Engineer: What is the target?

Analyst: An HPt domain-containing protein from an unclassified Reichenbachiella, possibly just one domain of it. The site is mostly helical, with hydrophobic and charged side chains. All structures and binding outcomes here are computer predictions, not measurements.

Engineer: The target sequence is: MMNLNYFNTLFPNQPEIIETVIDLTISEFPQFKRDVKRCVKKVDKVGLKKLAHKWQYTAKILGINEVWNNLDAFRECEKLGERRIKQLTTSVITQLEVVVDKLHELRVSA

The starting 75-residue binder is: MSDIIVVAVDERDGTIFILGESPANRERVRALKELFKRENARTSEEVARAVREKLPDVKVYEGPDGFLAFRFPRR

The two are predicted to dock like this:
């Protein structure tokens, strides 16, 4: 589940930086979903590895350990079967959908 | 905000990730990527130093774990 304590320690007293990360995560997530689904359909393991590598940093900054762990499996994506890839990517997308909904709520409340 | 760019440096292999591109920041992102390549910056310290020395009007915020933020002056 999302934990913003780490987020607050990254750049203390810099609310504009935090707000920027939130806005960019919200805005980039739809493209991430499209890219992941395209890579799964085409069995593009190199693309999945690259997407996972970048989004592990997003998962770390937002404190989503389960997403981070699921993405870490793609470091050796070439060893993963198609069923396992589908399970991991489905889990990541579902979990990030929940996170993005919460980020929308946070931006509206702020 | 278009004035702030967040970067993550994976020091294991020197990969530099820009955490979000938009049409509003595309030119600045390209300038940063070109600078990092020209300076052969591969660690967060090297990335921060490159920006401080070559783009002195940009504020550099160093975070833990390879995270950096750069605040550009308004145009």
């Amino acid at each position: 589940m999302m934990n913003l304590n780490y987020f607050n320690t990254l750049f203390p007293n810099q609310p504009e930086i935090i707000e920027t990360v939130i806005d960019l995560t919200i805005s980039e997530f739809p493209q991430f979903k499209r890219d992941v689904k395209r890579c799964v359909k085409k069995v593009d393991k190199v693309g999945l590895k690259k997407l996972a590598h970048k989004w592990q940093y997003t998962a770390k900054i937002l404190g989503i350990n389960e997403v981070w762990n699921n993405l870490d499996a793609f470091r050796e994506c070439e060893k993963l079967g198609e069923r396992r890839i589908k399970q991991l990517t489905t889990s990541v997308i579902t979990q990030l959908e929940v996170v993005v909904d919460k980020l929308h709520e946070l931006r509206v409340s702020a | 905000m278009s004035d702030i760019i967040v970067v993550a440096v994976d020091e294991r292999d020197g990969t530099i990730f820009i955490l979000g591109e938009s049409p509003a920041n595309r030119e600045r992102v390209r300038a940063l990527k070109e600078l990092f390549k020209r300076e052969n910056a591969r660690t967060s310290e090297e990335v921060a130093r490159a920006v401080r020395e070559k783009l002195p009007d940009v504020k550099v915020y160093e975070g833990p774990d390879g995270f950096l933020a750069f605040r550009f002056p308004r145009r």

The first round is S22P+R71K. Binder S22 has no steady contact, and R71 forms a salt bridge with target E16. Does the variant show enhanced predicted affinity?

Analyst: Yes, enhanced, and both swaps carry forward. P22 packs on target L24, while K71 keeps the bridge. Binder S2 gains a hydrogen bond to target T20, and G20 loses its backbone bond to target E28. Proline may stiffen the loop, but this round cannot separate the swaps.

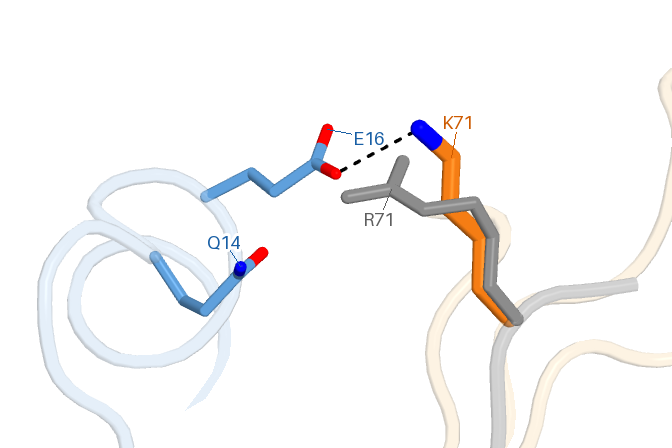
R71K near target Q14 and E16, with the old side chain gray, the new one orange and target residues blue. In every panel, a dashed line is a polar contact in that particular model; the text counts only contacts that most of the models share.

Engineer: Binder E62 grazes target L10 and F11. What is the expected effect of E62D?

Analyst: Essentially none, so E62 stays. The shorter acid grazes only L10, and probably neither contributes much.

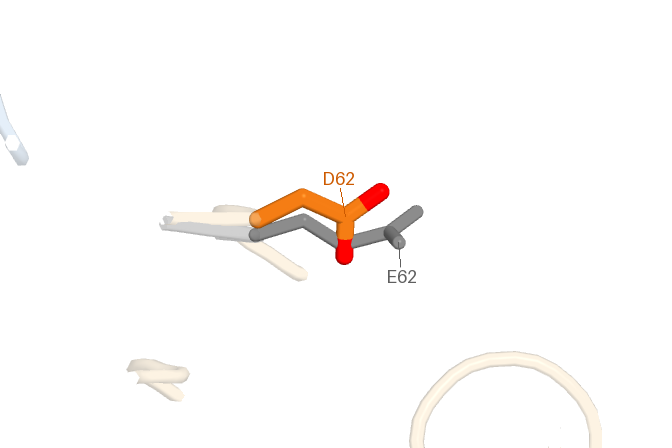
E62D, with no target residue close enough to draw.

Engineer: Binder A69 packs on target F11 and I17, and K71 bridges to target E16. Is A69E+K71Y a predicted gain?

Analyst: No, predicted affinity falls sharply, and the pair is dropped. No reliable bound arrangement emerges. Forcing a charge against hydrophobic residues is a plausible cause, though the tyrosine may contribute.

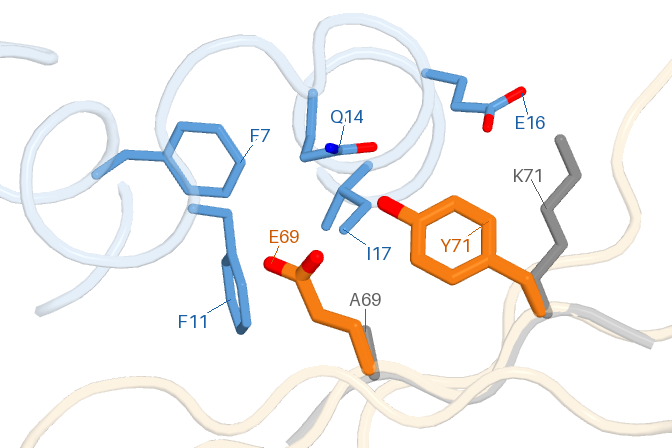
A69E+K71Y laid onto the earlier pose, near target F7, F11, Q14, E16 and I17.

Engineer: Binder D65 hydrogen-bonds to target Y6 and pairs with target K60, while K71 pairs with target E16. Does D65S+K71N improve on the best design so far?

Analyst: No, predicted affinity is diminished. Both new residues barely reach the target. Binder D10 gains contact with target Y57, but L19 loses it, and binder F67 leaves target Y6 and L10. The combined loss of contacts may be responsible.

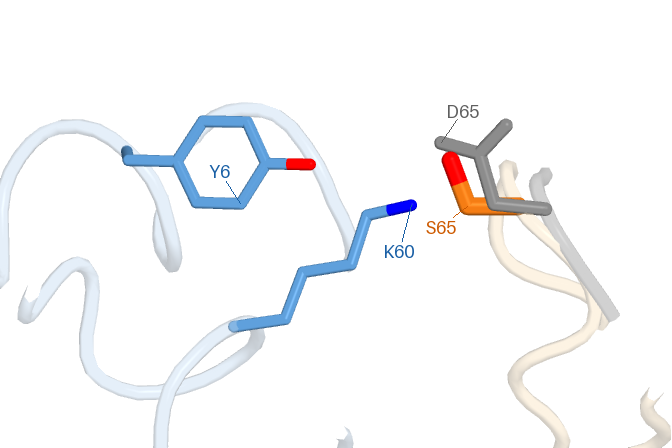
D65S near target Y6 and K60.

Engineer: Binder S2 hydrogen-bonds to target T20, and L19 packs on target Y57. What should S2T+L19A do?

Analyst: It is expected to diminish binding greatly. T2 keeps the bond, but A19 only brushes target L24. Binder E21, P22 and F67 lose contacts with target E28, L24 and Y6, respectively. Leucine may support the loop, though its swap is not isolated.

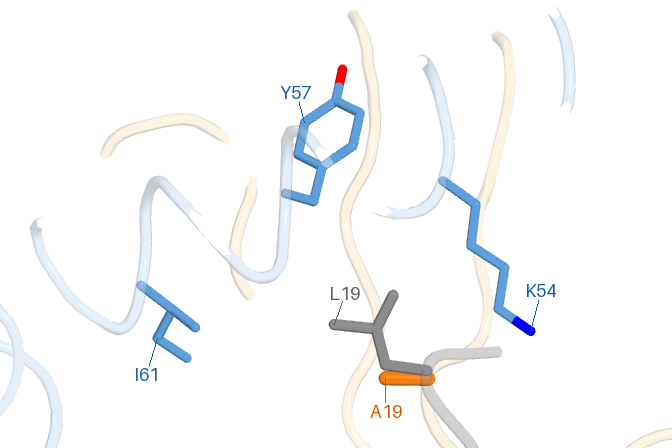
L19A near target K54, Y57 and I61.

Engineer: Binder G20 skims target L24 and E28, while F67 packs on target Y6, L10, F11, Y57, K60 and I61. Is G20R+F67Y a gain?

Analyst: No, it reduces predicted affinity. Yet R20 packs on target L24, hydrogen-bonds to T25 and T58, and bridges to E28. Y67 keeps most of its packing and bonds to the backbone of target Y57. These contacts don't explain the loss, though burying polar groups can cost more than their bonds repay.

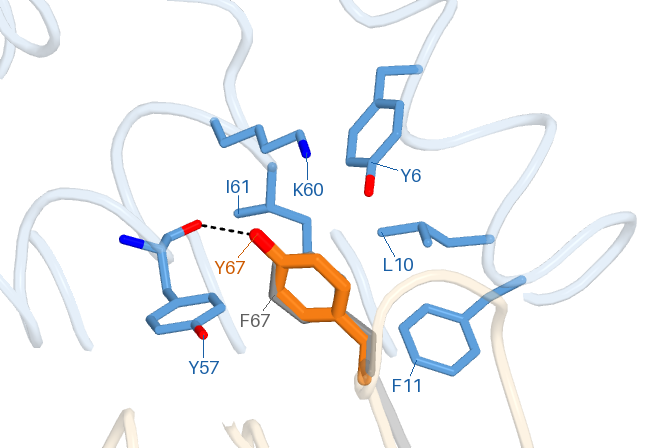
F67Y among target Y6, L10, F11, Y57, K60 and I61.

Engineer: Binder Y61 rests on target F11, Q14 and I17. Does Y61F enhance predicted affinity?

Analyst: No, it is comparable, so tyrosine stays. Phenylalanine covers the same residues, suggesting the hydroxyl is dispensable.

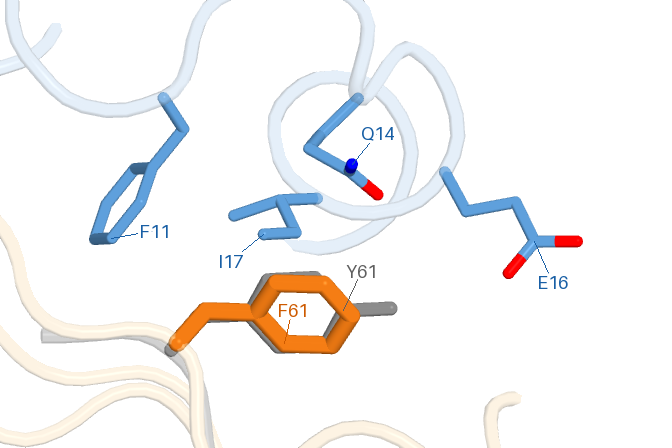
Y61F near target F11, Q14, E16 and I17.

Engineer: Y61S+L68W replaces that ring and binder L68, which grazes target F11. What is the expected effect?

Analyst: Weaker binding is expected. S61 touches target F11 and hydrogen-bonds to Q14 but loses I17, while W68 still only grazes F11. The binder's D65 salt bridge to target K60 also goes. Losing the ring's hydrophobic cover is a likely cause, but tryptophan may share the blame.

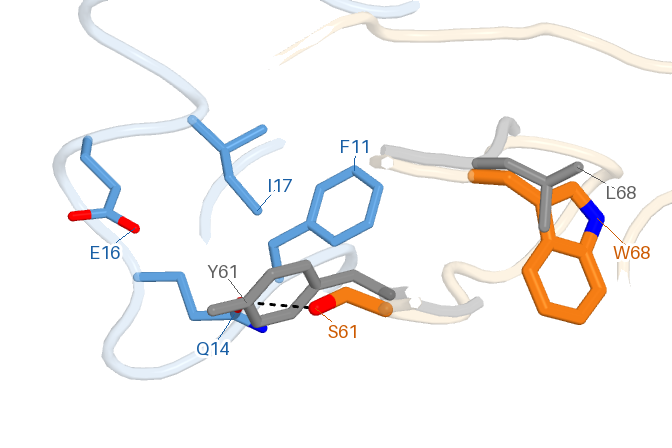
Y61S+L68W near target F11, Q14, E16 and I17.

Engineer: Binder M1 has no steady contact. Is M1S a gain-of-affinity swap?

Analyst: Yes, predicted affinity improves, and it carries forward. The backbone of S1 hydrogen-bonds to target T20, replacing the bond from binder S2. A smaller residue may let the chain end settle, though trading bonds hardly explains the gain.

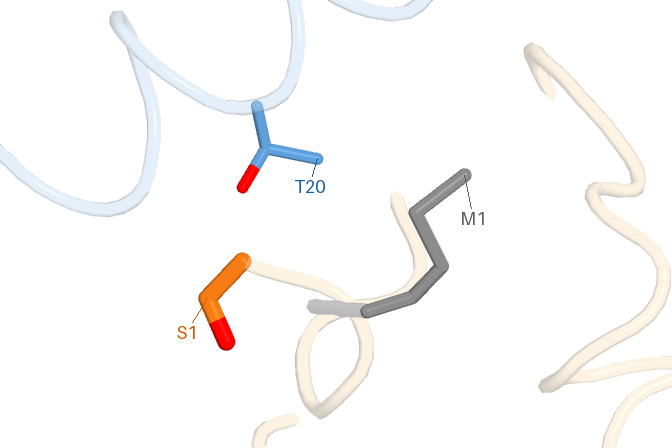
M1S near target T20, with the old binder laid onto the new pose.

Engineer: Binder Y61 still packs on target F11, Q14 and I17. With S1 present, does Y61F beat the best design so far?

Analyst: No, predicted affinity is comparable, and Y61 remains. The packing is preserved, again pointing to the ring as the useful part.

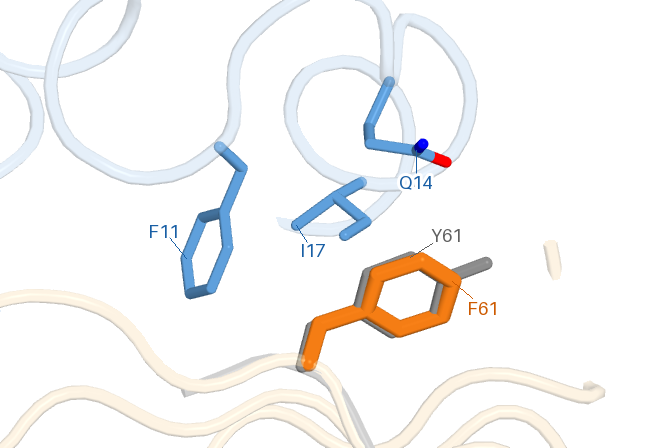
Y61F near target F11, Q14 and I17.

Engineer: Binder K71 bridges to target E16. What is expected from reverting it with K71R?

Analyst: No real effect, so lysine stays. Arginine makes the same bridge, which suggests the first round's gain came mainly from S22P.

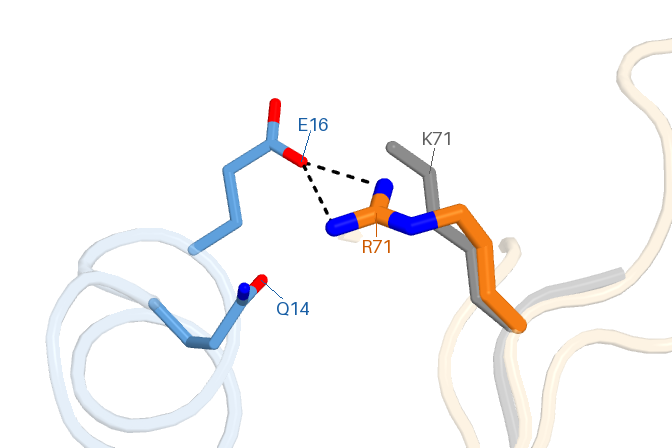
K71R near target Q14 and E16.

Engineer: Binder L68 makes only glancing contact with target F11. Is L68A a gain?

Analyst: No, predicted affinity is unchanged, and leucine stays. Alanine also grazes F11, so the position seems peripheral. Binder D65 trades its bridge to target K60 for packing on target Y6 without apparent cost.

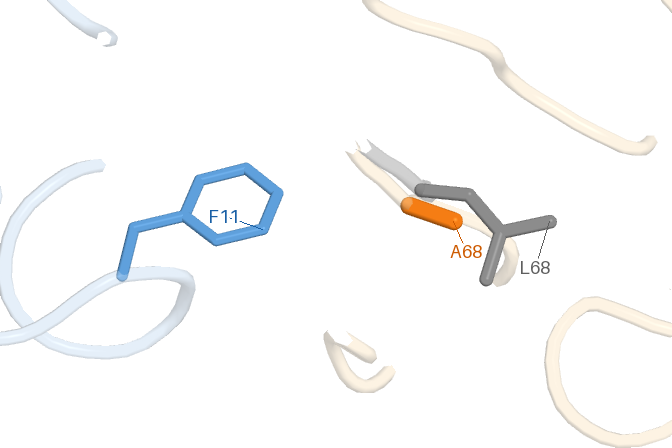
L68A near target F11.

Engineer: Binder V47, in the second helix, has no steady target contact. Does V47A enhance predicted affinity?

Analyst: No, it is comparable, and valine remains. Alanine makes no steady contact either, which probably explains the indifference.

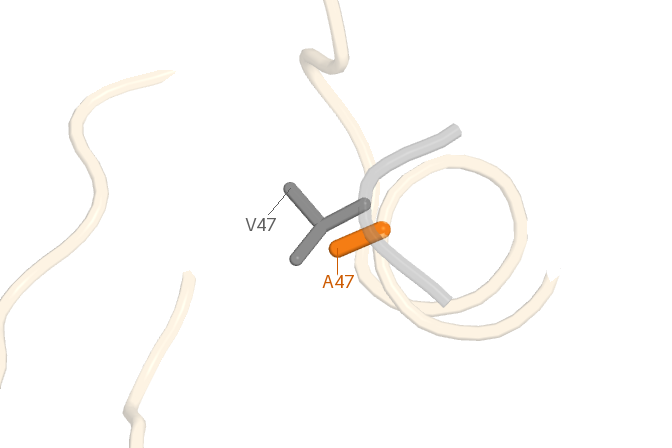
V47A, with no target residue close enough to draw.

Engineer: What is the expected effect of K71H, replacing the binder lysine paired with target E16?

Analyst: About none, so K71 stays. Histidine hardly reaches E16, so the bridge seems optional. Its loss alone is therefore unlikely to explain the earlier declines involving Y71 and N71.

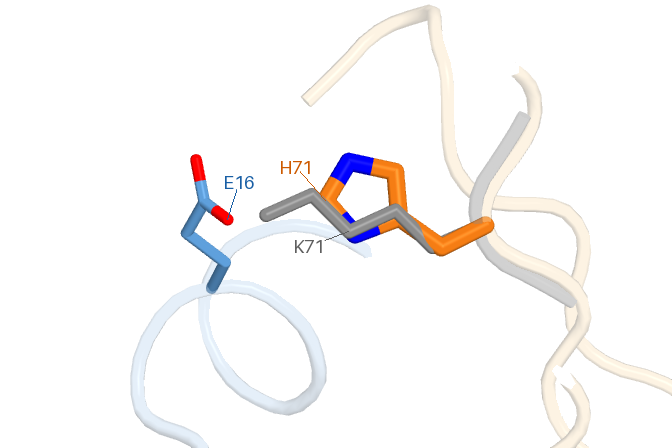
K71H near target E16.

Engineer: Binder V6, on the first strand, packs on target V21. Is V6A a gain?

Analyst: No, it reduces predicted affinity, and valine stays. Alanine scarcely reaches V21, and binder D65 stops packing on target K60. Removing two methyl groups probably leaves a hydrophobic gap.

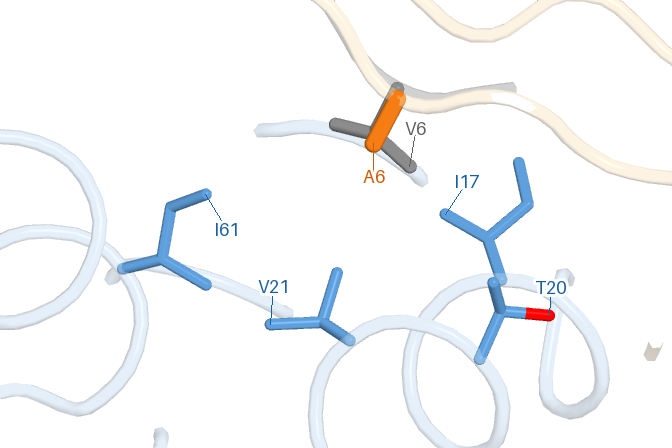
V6A near target I17, T20, V21 and I61.

Engineer: Binder G63, on the third strand, skims target L10 and F11. Does G63A show enhanced predicted affinity?

Analyst: Yes, enhanced, and it carries forward. Alanine packs on both, although binder F67 loses contact with target Y6. The methyl group probably fills a small hydrophobic space and may steady the strand.

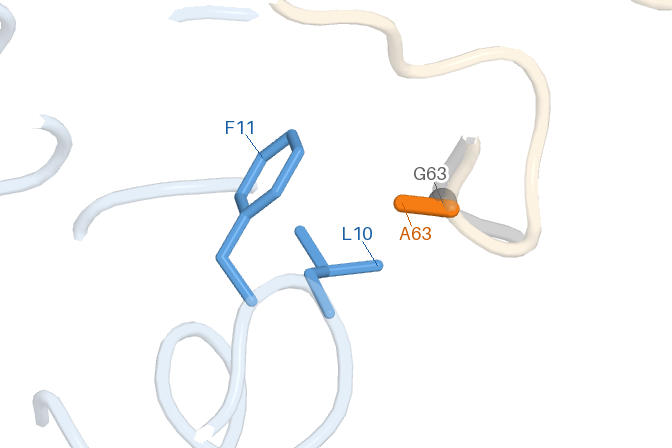
G63A near target L10 and F11.

Engineer: Binder D65 hydrogen-bonds to target Y6 and packs on target K60. What is the expected effect of D65Y?

Analyst: Essentially none, so aspartate stays. Tyrosine packs on target L10 and K60, and binder I18 gains a backbone bond to target K54. These may offset the lost bond to Y6.

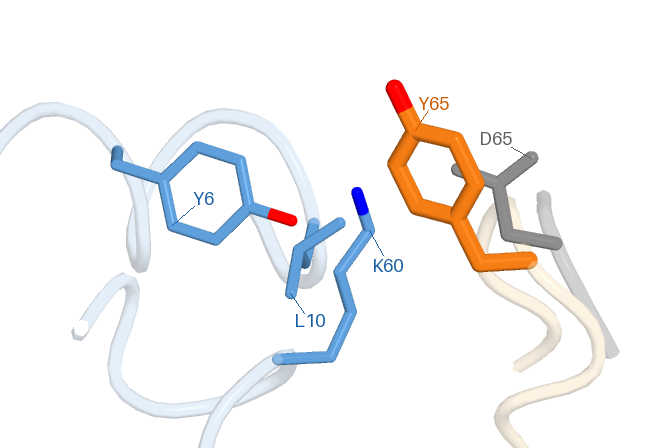
D65Y near target Y6, L10 and K60.

Engineer: Which design is best overall?

Analyst: The one with M1S+S22P+G63A+R71K, predicted to bind far better than the start, with a confidently modelled interface. Its sequence is: SSDIIVVAVDERDGTIFILGEPPANRERVRALKELFKRENARTSEEVARAVREKLPDVKVYEAPDGFLAFKFPRR

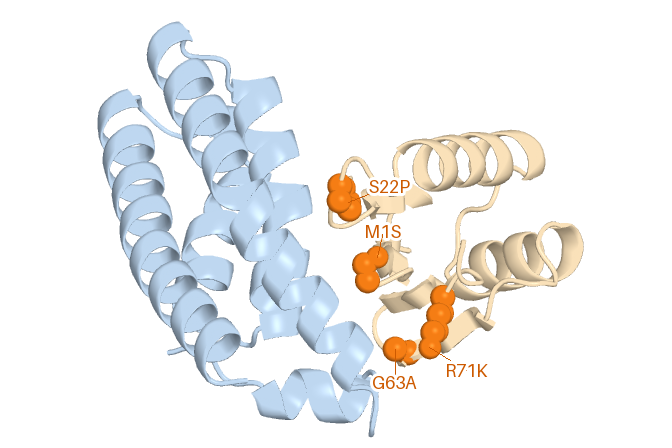
The final complex, with the target pale blue, the binder pale orange and side chains that differ from the start as orange spheres.

Engineer: What does this target want from a binder?

Analyst: The predictions favor close hydrophobic packing from the binder's strands. Target L10, F11 and I17 are covered by an aromatic ring at binder 61, alanines at 63 and 69, and F67, which also reaches target Y57 and I61. Valine at binder 6 suits target V21. Binder I4, A8, D10 and F17 also line the modelled interface, though no swap probes them.

At the edges, the predictions favor serine at binder 1, by target T20, and probably proline at 22, against target L24. Positions 65 and 71 tolerate some variety, and their salt bridges appear optional.

They argue against shrinking binder V6 and, from paired swaps only, against shrinking L19 or Y61, placing a charge at 69, or adding polar groups at 20 and 67 together.